Researcher: The target is the flagellar biosynthesis protein FlgN from Oceanobacillus: MSEKIISAINKLLVMHQEILELSKEKTVEIKDGHIDDLQSLLVKERKLARKLQHCEEERMQVVQEWALEVKLSNPTPTISEIIDYIDEDKQEELLTIATSLTDTIKEFKRQEQLNQVLLNESMKFVQLSLDLMSPTIKTMNYGSGKETKDTSRSVFDSKA

The starting nanobody, numbered sequentially along its chain, is: QVQLQESGGGSVQPGGSLTLSCAASGYKFSRYAMGWFRQAPGKENEGVAAISSLGGVTTYADSVKGRFTISRDNAKDTVYLRMNSLKPEDTAIYYCASSAVLDLPPREYDYWGQGTQVTVSS

Co-folded model of the target and the binder:
């Protein structure tokens, strides 16, 4: 019973560690301007996101089944609510894995923030180069209502 | 074309050690997770160890934890499996395989080698 919860959370940890490694790979390709390589990493990212969603669904199901077995009033308990029902040796294991998962998620968020900054700077450079090369500025103001401010959403803004 | 070629198999006595190698070619090796799998006679193919594309993440089957170590050298396009404290139940054909993402189930792997035999017997 507690083994299933620990296994499910460990799968999430491994998945997040792989997502973090992918985020670091993206940093390299953004810095080097390798657009084709970056696109292939984004395909890999979508596959990892789907697998992560399935692992999270599994974790939720395992925890819910456990909560029913121990007759916990909260059907979606937190780790803090679960920990007191688990053997002491499993408590240390669960806390270690949960701490590692939290740290990995924090590092992933920082890495993705870096990637956004680097990507945005690359897009500013491309836009500036296009402005200097284009004598007909009117196409850049096509979205009127937000003139000169360059309110057009960048065609490079494909974060979704 | 993607090619994976295993080497380093052979016969050893129980408690012995072997290191398997898998040379990859025909693709950008550093973009792929790698796995080692094994199939004993009459048994299903099972995951042994897997390693992420940059080598920062590894996972192992419970039956081999502490005895086997997966590693990779992206400069040589090669993945390794160091096998220590070998047991008769480790006897199998060992395969390396490539996947876009880290996993242990064999169905997630796209490219496979031809296998190398490991035999552990007195």
């Amino acid at each position: 019973m507690s083994e299933k919860i620990i296994s499910a959370i460990n799968k999430l940890l491994v998945m997040h560690q792989e997502i973090l490694e992918l985020s670091k790979e993206k940093t390299v390709e953004i810095k080097d301007g390798h657009i084709d390589d970056l696109q292939s990493l984004l395909v890999k990212e979508r596959k990892l996101a789907r697998k992560l969603q399935h692992c999270e669904e599994e974790r939720m199901q395992v925890v819910q089944e456990w909560a029913l077995e121990v007759k916990l009033s909260n059907p979606t308990p937190t780790i803090s609510e679960i920990i007191d029902y688990i053997d002491e040796d499993k408590q240390e294991e669960l806390l270690t894995i949960a701490t590692s998962l939290t740290d990995t998620i924090k590092e992933f968020k920082r890495q993705e923030q870096l990637n956004q900054v680097l990507l945005n700077e690359s897009m500013k450079f491309v836009q500036l180069s296009l402005d200097l090369m284009s004598p007909t500025i009117k196409t850049m103001n096509y979205g009127s209502g937000k003139e000169t401010k360059d309110t057009s959403r960048s065609v490079f803004d494909s974060k979704a | 074309q993607v090619q994976l070629q295993e080497s380093g198999g052979g016969s050893v006595q129980p408690g012995g050690s072997l290191t398997l190698s898998c040379a990859a070619s025909g693709y950008k090796f550093s973009r792929y997770a790698m796995g080692w799998f094994r199939q004993a006679p009459g048994k299903e193919n099972e995951g042994v160890a897997a390693i992420s594309s940059l080598g920062g993440v590894t996972t192992y089957a419970d039956s081999v934890k502490g005895r086997f170590t997966i590693s990779r050298d992206n400069a040589k396009d090669t993945v390794y499996l160091r096998m220590n404290s070998l047991k008769p139940e480790d006897t199998a054909i060992y395969y390396c395989a490539s996947s876009a993402v880290l996993d242990l189930p064999p169905r997630e792997y796209d490219y496979w080698g031809q296998g190398t035999q490991v035999t552990v017997s007195s």

Modeller: All structures and binding effects here are predictions and may be mistaken.

Researcher: The binder's Leu54, in CDR2, rests against the target's Glu21 and Glu25, and its backbone hydrogen-bonds to Glu21. Does L54A reduce the predicted hold?

Modeller: Yes, the predicted hold is reduced. Ala54 keeps its Glu21 contacts but misses Glu25. The binder also loses Arg31's salt bridge to Glu25 and a Ser53 hydrogen bond to Glu21, so leucine may steady its neighbours.

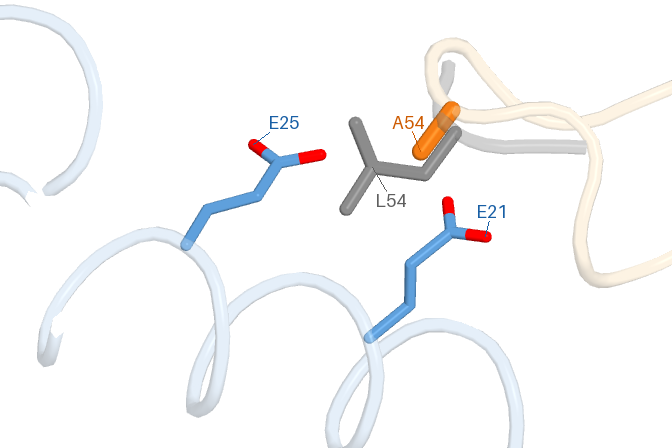
L54A beside target Glu21 and Glu25, with the old side chain gray, the new one orange and target residues blue. Only one of the repeated predictions is pictured each time, with dashes for its possible hydrogen bonds; only those that persist from model to model count as bonds in the text.

Researcher: The binder's Ser53 hydrogen-bonds to target Glu21, Glu25 and Lys44. Is S53N/L54E better, worse or the same as the current lead?

Modeller: Far worse in the prediction, with no reliable binding arrangement. Glu54 may be repelled by the two glutamates, but either replacement could be responsible.

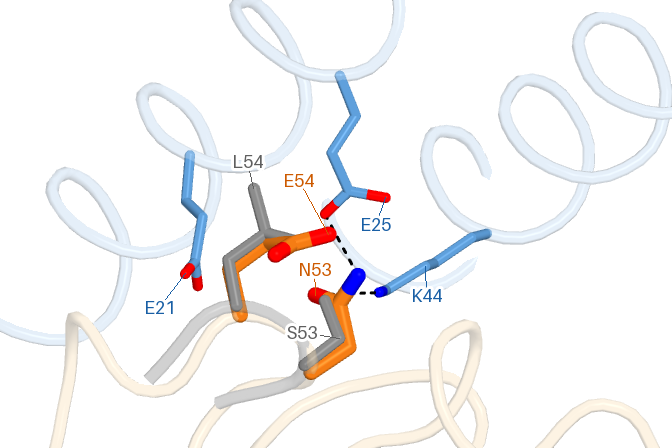
S53N/L54E with target Glu21, Glu25 and Lys44.

Researcher: In CDR1, Arg31 forms salt bridges with target Glu25 and Glu29 and touches Leu41. In CDR3, Leu102 meets target Glu18 through packing and a backbone hydrogen bond. Is R31V/L102F likely to strengthen binding?

Modeller: No, it is predicted to weaken it greatly, leaving the placement uncertain. Valine cannot form those salt bridges and phenylalanine adds bulk; either could matter.

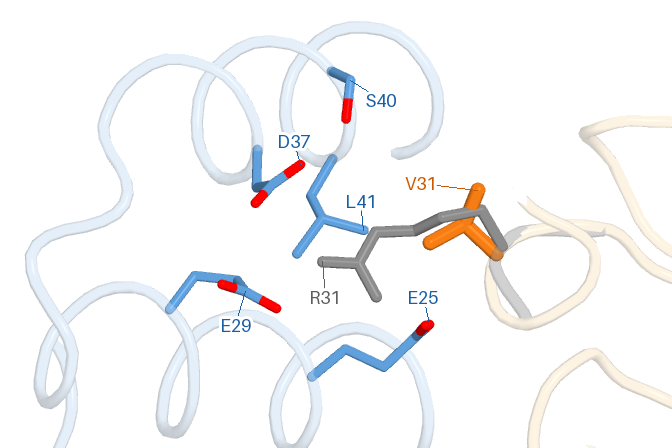
R31V, overlaid on the earlier pose, with target Glu25, Glu29, Asp37, Ser40 and Leu41.

Researcher: Characterise S53P/E108G, which replaces the hydrogen-bonding serine and a CDR3 glutamate that only grazes target Lys47.

Modeller: Very unfavourable: predicted binding suffers, and no convincing complex emerges. Proline lacks both serine's hydroxyl and a backbone NH, while glycine may loosen CDR3. Their effects cannot be separated.

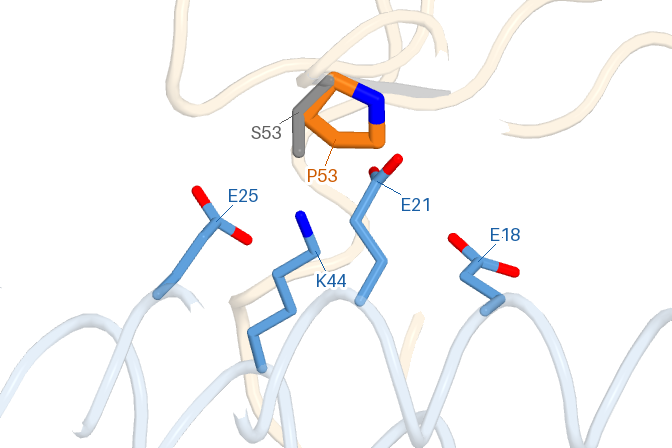
S53P, overlaid on the earlier pose, with target Glu18, Glu21, Glu25 and Lys44.

Researcher: If the binder carried L54H, changing the leucine against Glu21 and Glu25, would predicted binding get stronger?

Modeller: No, it would weaken sharply, with no dependable docking. Histidine's rigid, polar ring may fit poorly there.

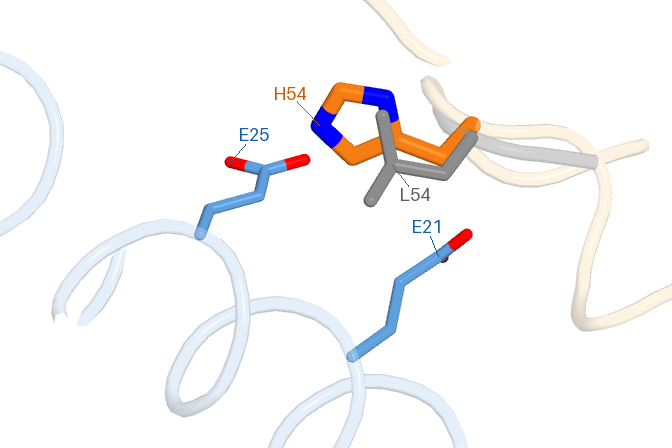
L54H with target Glu21 and Glu25.

Researcher: Does S53D, replacing the serine bonded to Glu21, Glu25 and Lys44, loosen the modelled hold?

Modeller: No, the modelled hold becomes firmer, and this mutant becomes the current lead. Asp53 keeps the backbone bond to Glu21, packs against Glu25 and forms a salt bridge with Lys44. That pairing apparently outweighs repulsion from the two glutamates.

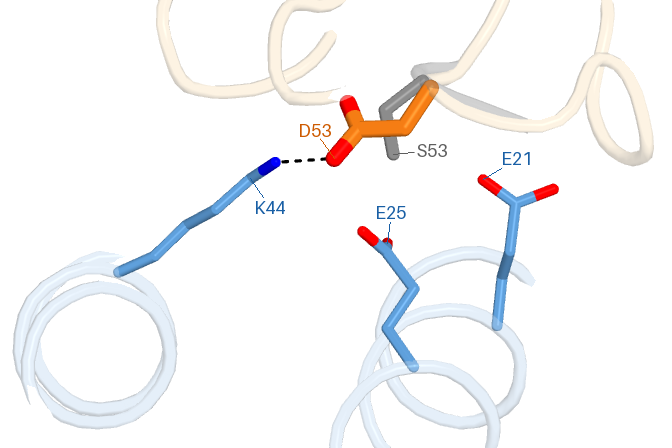
S53D with target Glu21, Glu25 and Lys44.

Researcher: With Asp53 in place, Leu54 still touches both glutamates. Is L54A now better, worse or the same?

Modeller: Predicted binding is far worse, and the binder has no trustworthy placement. Leucine's packing may help support the loop here too.

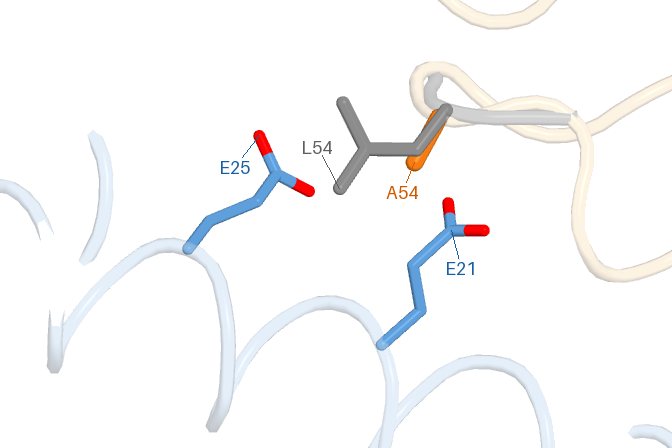
L54A, overlaid on the earlier pose, with target Glu21 and Glu25.

Researcher: The backbone of Ala100, in CDR3, hydrogen-bonds to target Lys44. Is L54A/A100L likely to strengthen binding?

Modeller: No, it probably weakens it greatly, with no clear bound arrangement predicted. L54A alone already does that, so we learn only that Leu100 doesn't compensate.

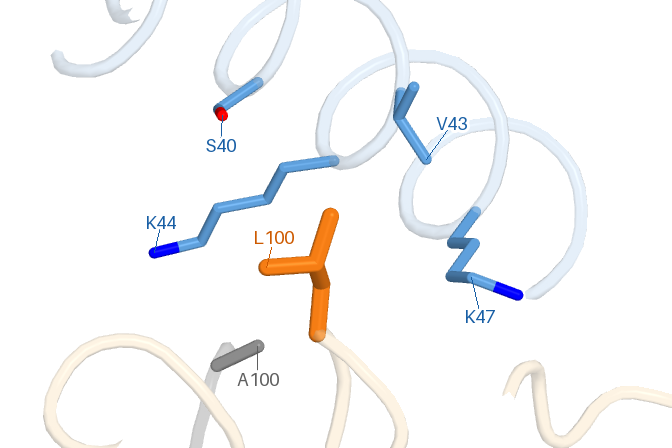
A100L with target Ser40, Val43, Lys44 and Lys47.

Researcher: Lys28, in CDR1, pairs with target Asp37. Leu102 lies against Glu18, its backbone now bonding to both Glu18 and the target's Lys51. Characterise K28H/L102Y.

Modeller: Strongly unfavourable for predicted binding, with the docking unresolved. Both aromatic replacements at 102 accompany large declines, which suggests crowding, though neither comes alone.

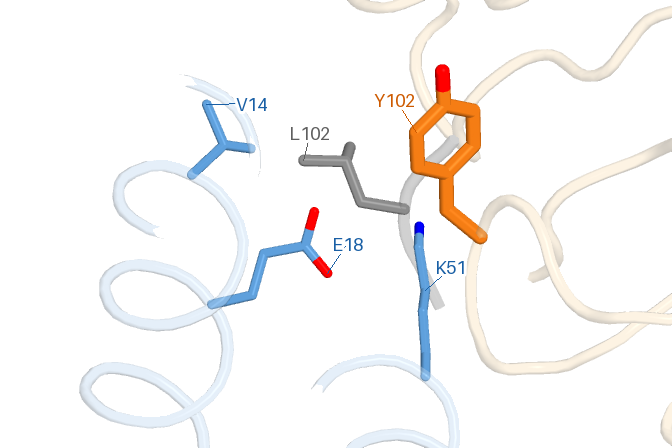
L102Y with target Val14, Glu18 and Lys51.

Researcher: If the binder carried D53N, altering the aspartate paired with Lys44, would predicted binding get stronger?

Modeller: No, it would weaken greatly. Asn53 keeps only a hydrogen bond to Glu25 as a contact, and Arg31 gains a salt bridge with Asp37. Asparagine is similar in size but neutral, which points to the charge pairing with Lys44 as aspartate's advantage.

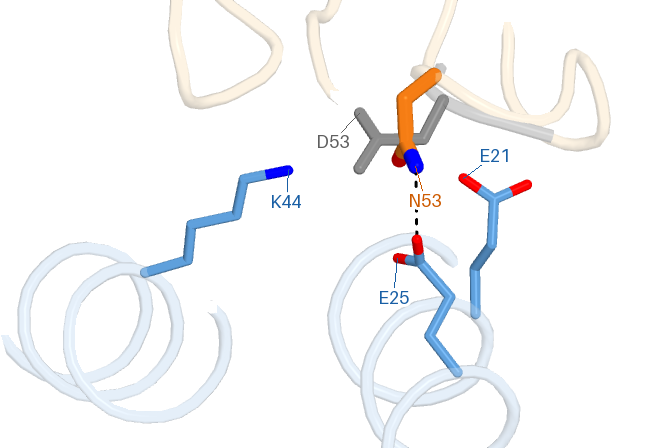
D53N with target Glu21, Glu25 and Lys44.

Researcher: L54A/P105E changes the leucine against the glutamates and a CDR3 proline with no lasting target contact. Does it reduce the predicted hold?

Modeller: No, the predicted hold is firmer, and the current lead now takes both replacements. Ala54 keeps its Glu21 contacts, while Glu105 makes no lasting contact. The binder's Asp103 and Glu108 gain salt bridges to Lys51 and Lys47 respectively. Asp53 loses its Glu21 backbone bond and Glu25 packing, and Ala100 its bond to Lys44.

Since L54A alone does badly, P105E makes the difference in this pairing, perhaps by letting CDR3 settle against the lysines. Whether Ala54 contributes anything is unknown.

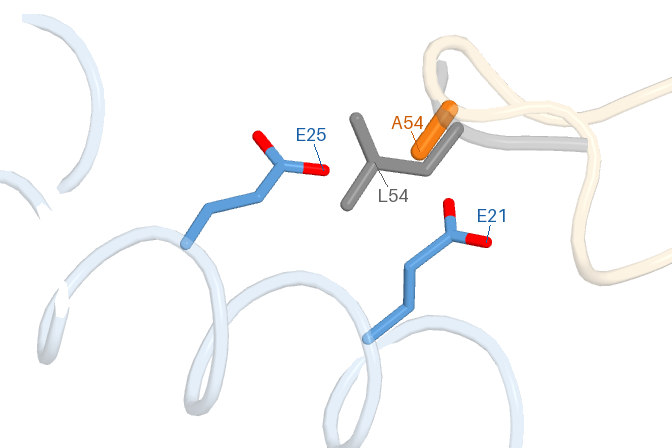
L54A with target Glu21 and Glu25.

Researcher: Lys28 still pairs with Asp37, and Asp53 with Lys44. How does K28H/D53Y compare with the current lead?

Modeller: It is predicted to be worse. His28 makes no persistent contact, and Tyr53 leans on Glu21 and Glu25 without the Lys44 salt bridge. The binder–target contacts Arg31–Glu29, Ala54–Glu21 (the backbone bond) and Val101–Lys44 also go. Losing aspartate's charge plausibly matters, but it isn't isolated here.

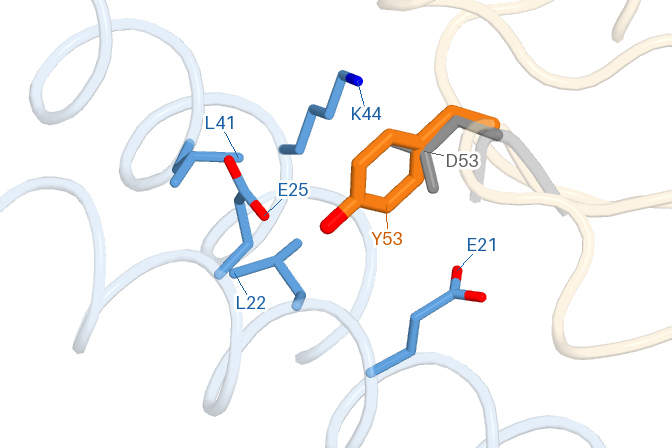
D53Y with target Glu21, Leu22, Glu25, Leu41 and Lys44.

Researcher: In CDR2, Gly55 brushes Glu21 and Gly56 bonds to it through the backbone. Is G55Y/G56T likely to strengthen binding?

Modeller: No, it is expected to weaken it. Tyr55 hardly reaches Glu21, while Thr56 keeps the backbone bond and adds another hydrogen bond. However, Lys28 loses Asp37, and Arg31 loses Glu29 and a backbone bond to Lys44. Replacing flexible glycines may reshape the loop and shift the binder.

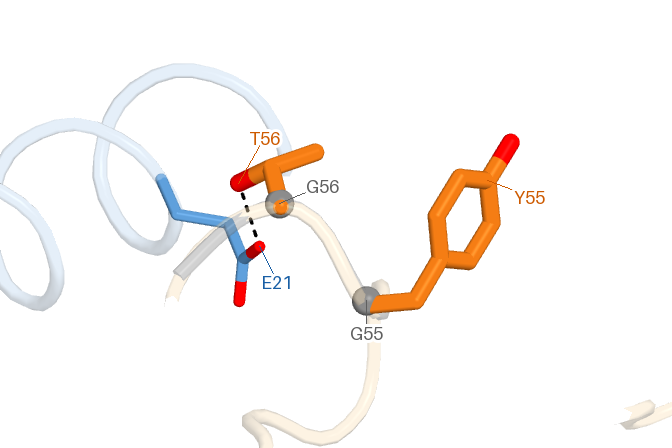
G55Y/G56T with target Glu21.

Researcher: Characterise L102I, at the leucine that packs against Glu18 and bonds to Glu18 and Lys51.

Modeller: Neutral: predicted binding is about unaltered, so the current lead stays. Ile102 preserves those contacts, although Val101's packing against Lys44 and Glu108's bridge to Lys47 disappear. A similarly sized aliphatic side chain seems sufficient.

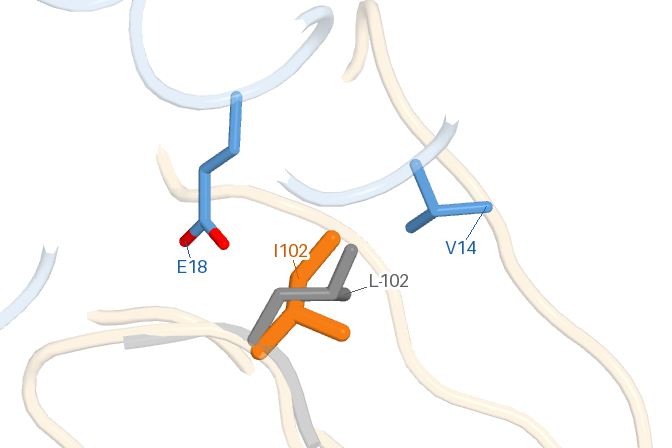
L102I with target Val14 and Glu18.

Researcher: If the binder carried K28Y, replacing the lysine paired with Asp37, would predicted binding get stronger?

Modeller: No, it would stay about the same, and Lys28 is retained. Tyr28 only skims Asp37, while Arg31 gains packing against Leu41. The Asp37 salt bridge therefore looks dispensable.

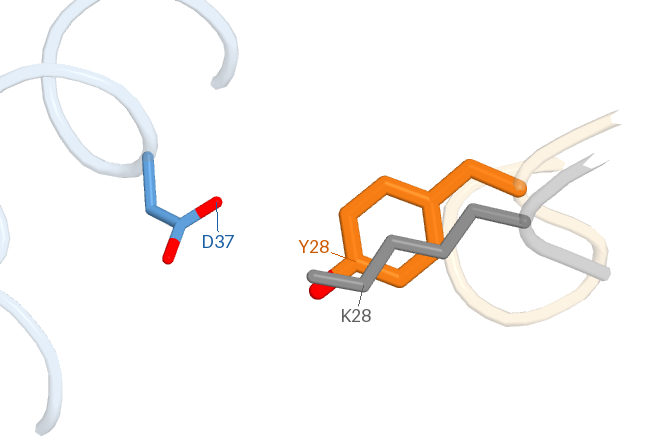
K28Y with target Asp37.

Researcher: Which design is best overall?

Modeller: The one carrying S53D/L54A/P105E. Its predicted binding is far better than the start's, with moderate confidence in the interface. Its sequence is: QVQLQESGGGSVQPGGSLTLSCAASGYKFSRYAMGWFRQAPGKENEGVAAISDAGGVTTYADSVKGRFTISRDNAKDTVYLRMNSLKPEDTAIYYCASSAVLDLEPREYDYWGQGTQVTVSS

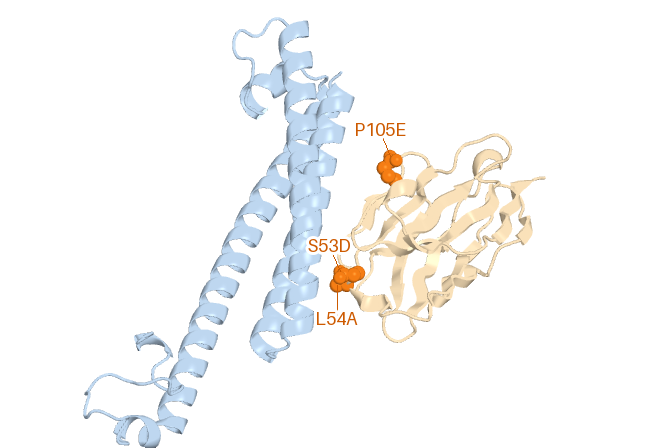
The final complex, with the target pale blue, the binder pale orange and side chains differing from the start as orange spheres.

Researcher: What does this target want from a binder?

Modeller: The predictions favour matching the charges on its helical surface. Aspartate at binder position 53 pairs with Lys44, Asp103 with Lys51, Glu108 with Lys47, and Arg31 with Glu25 and Glu29. Ser52 and the backbone at 54 and 56 hydrogen-bond to Glu21. Val57 packs against Gln17, Val101 against Leu48 and the three lysines, and leucine or isoleucine at 102 against Glu18. Position 28 tolerates tyrosine.

They favour Ala54 only alongside Glu105, and argue against Asn53 or His54. Aromatics at 102, proline or tyrosine at 53, and replacing Arg31 or the glycines at 55 and 56 also look risky, though that evidence comes only from paired replacements.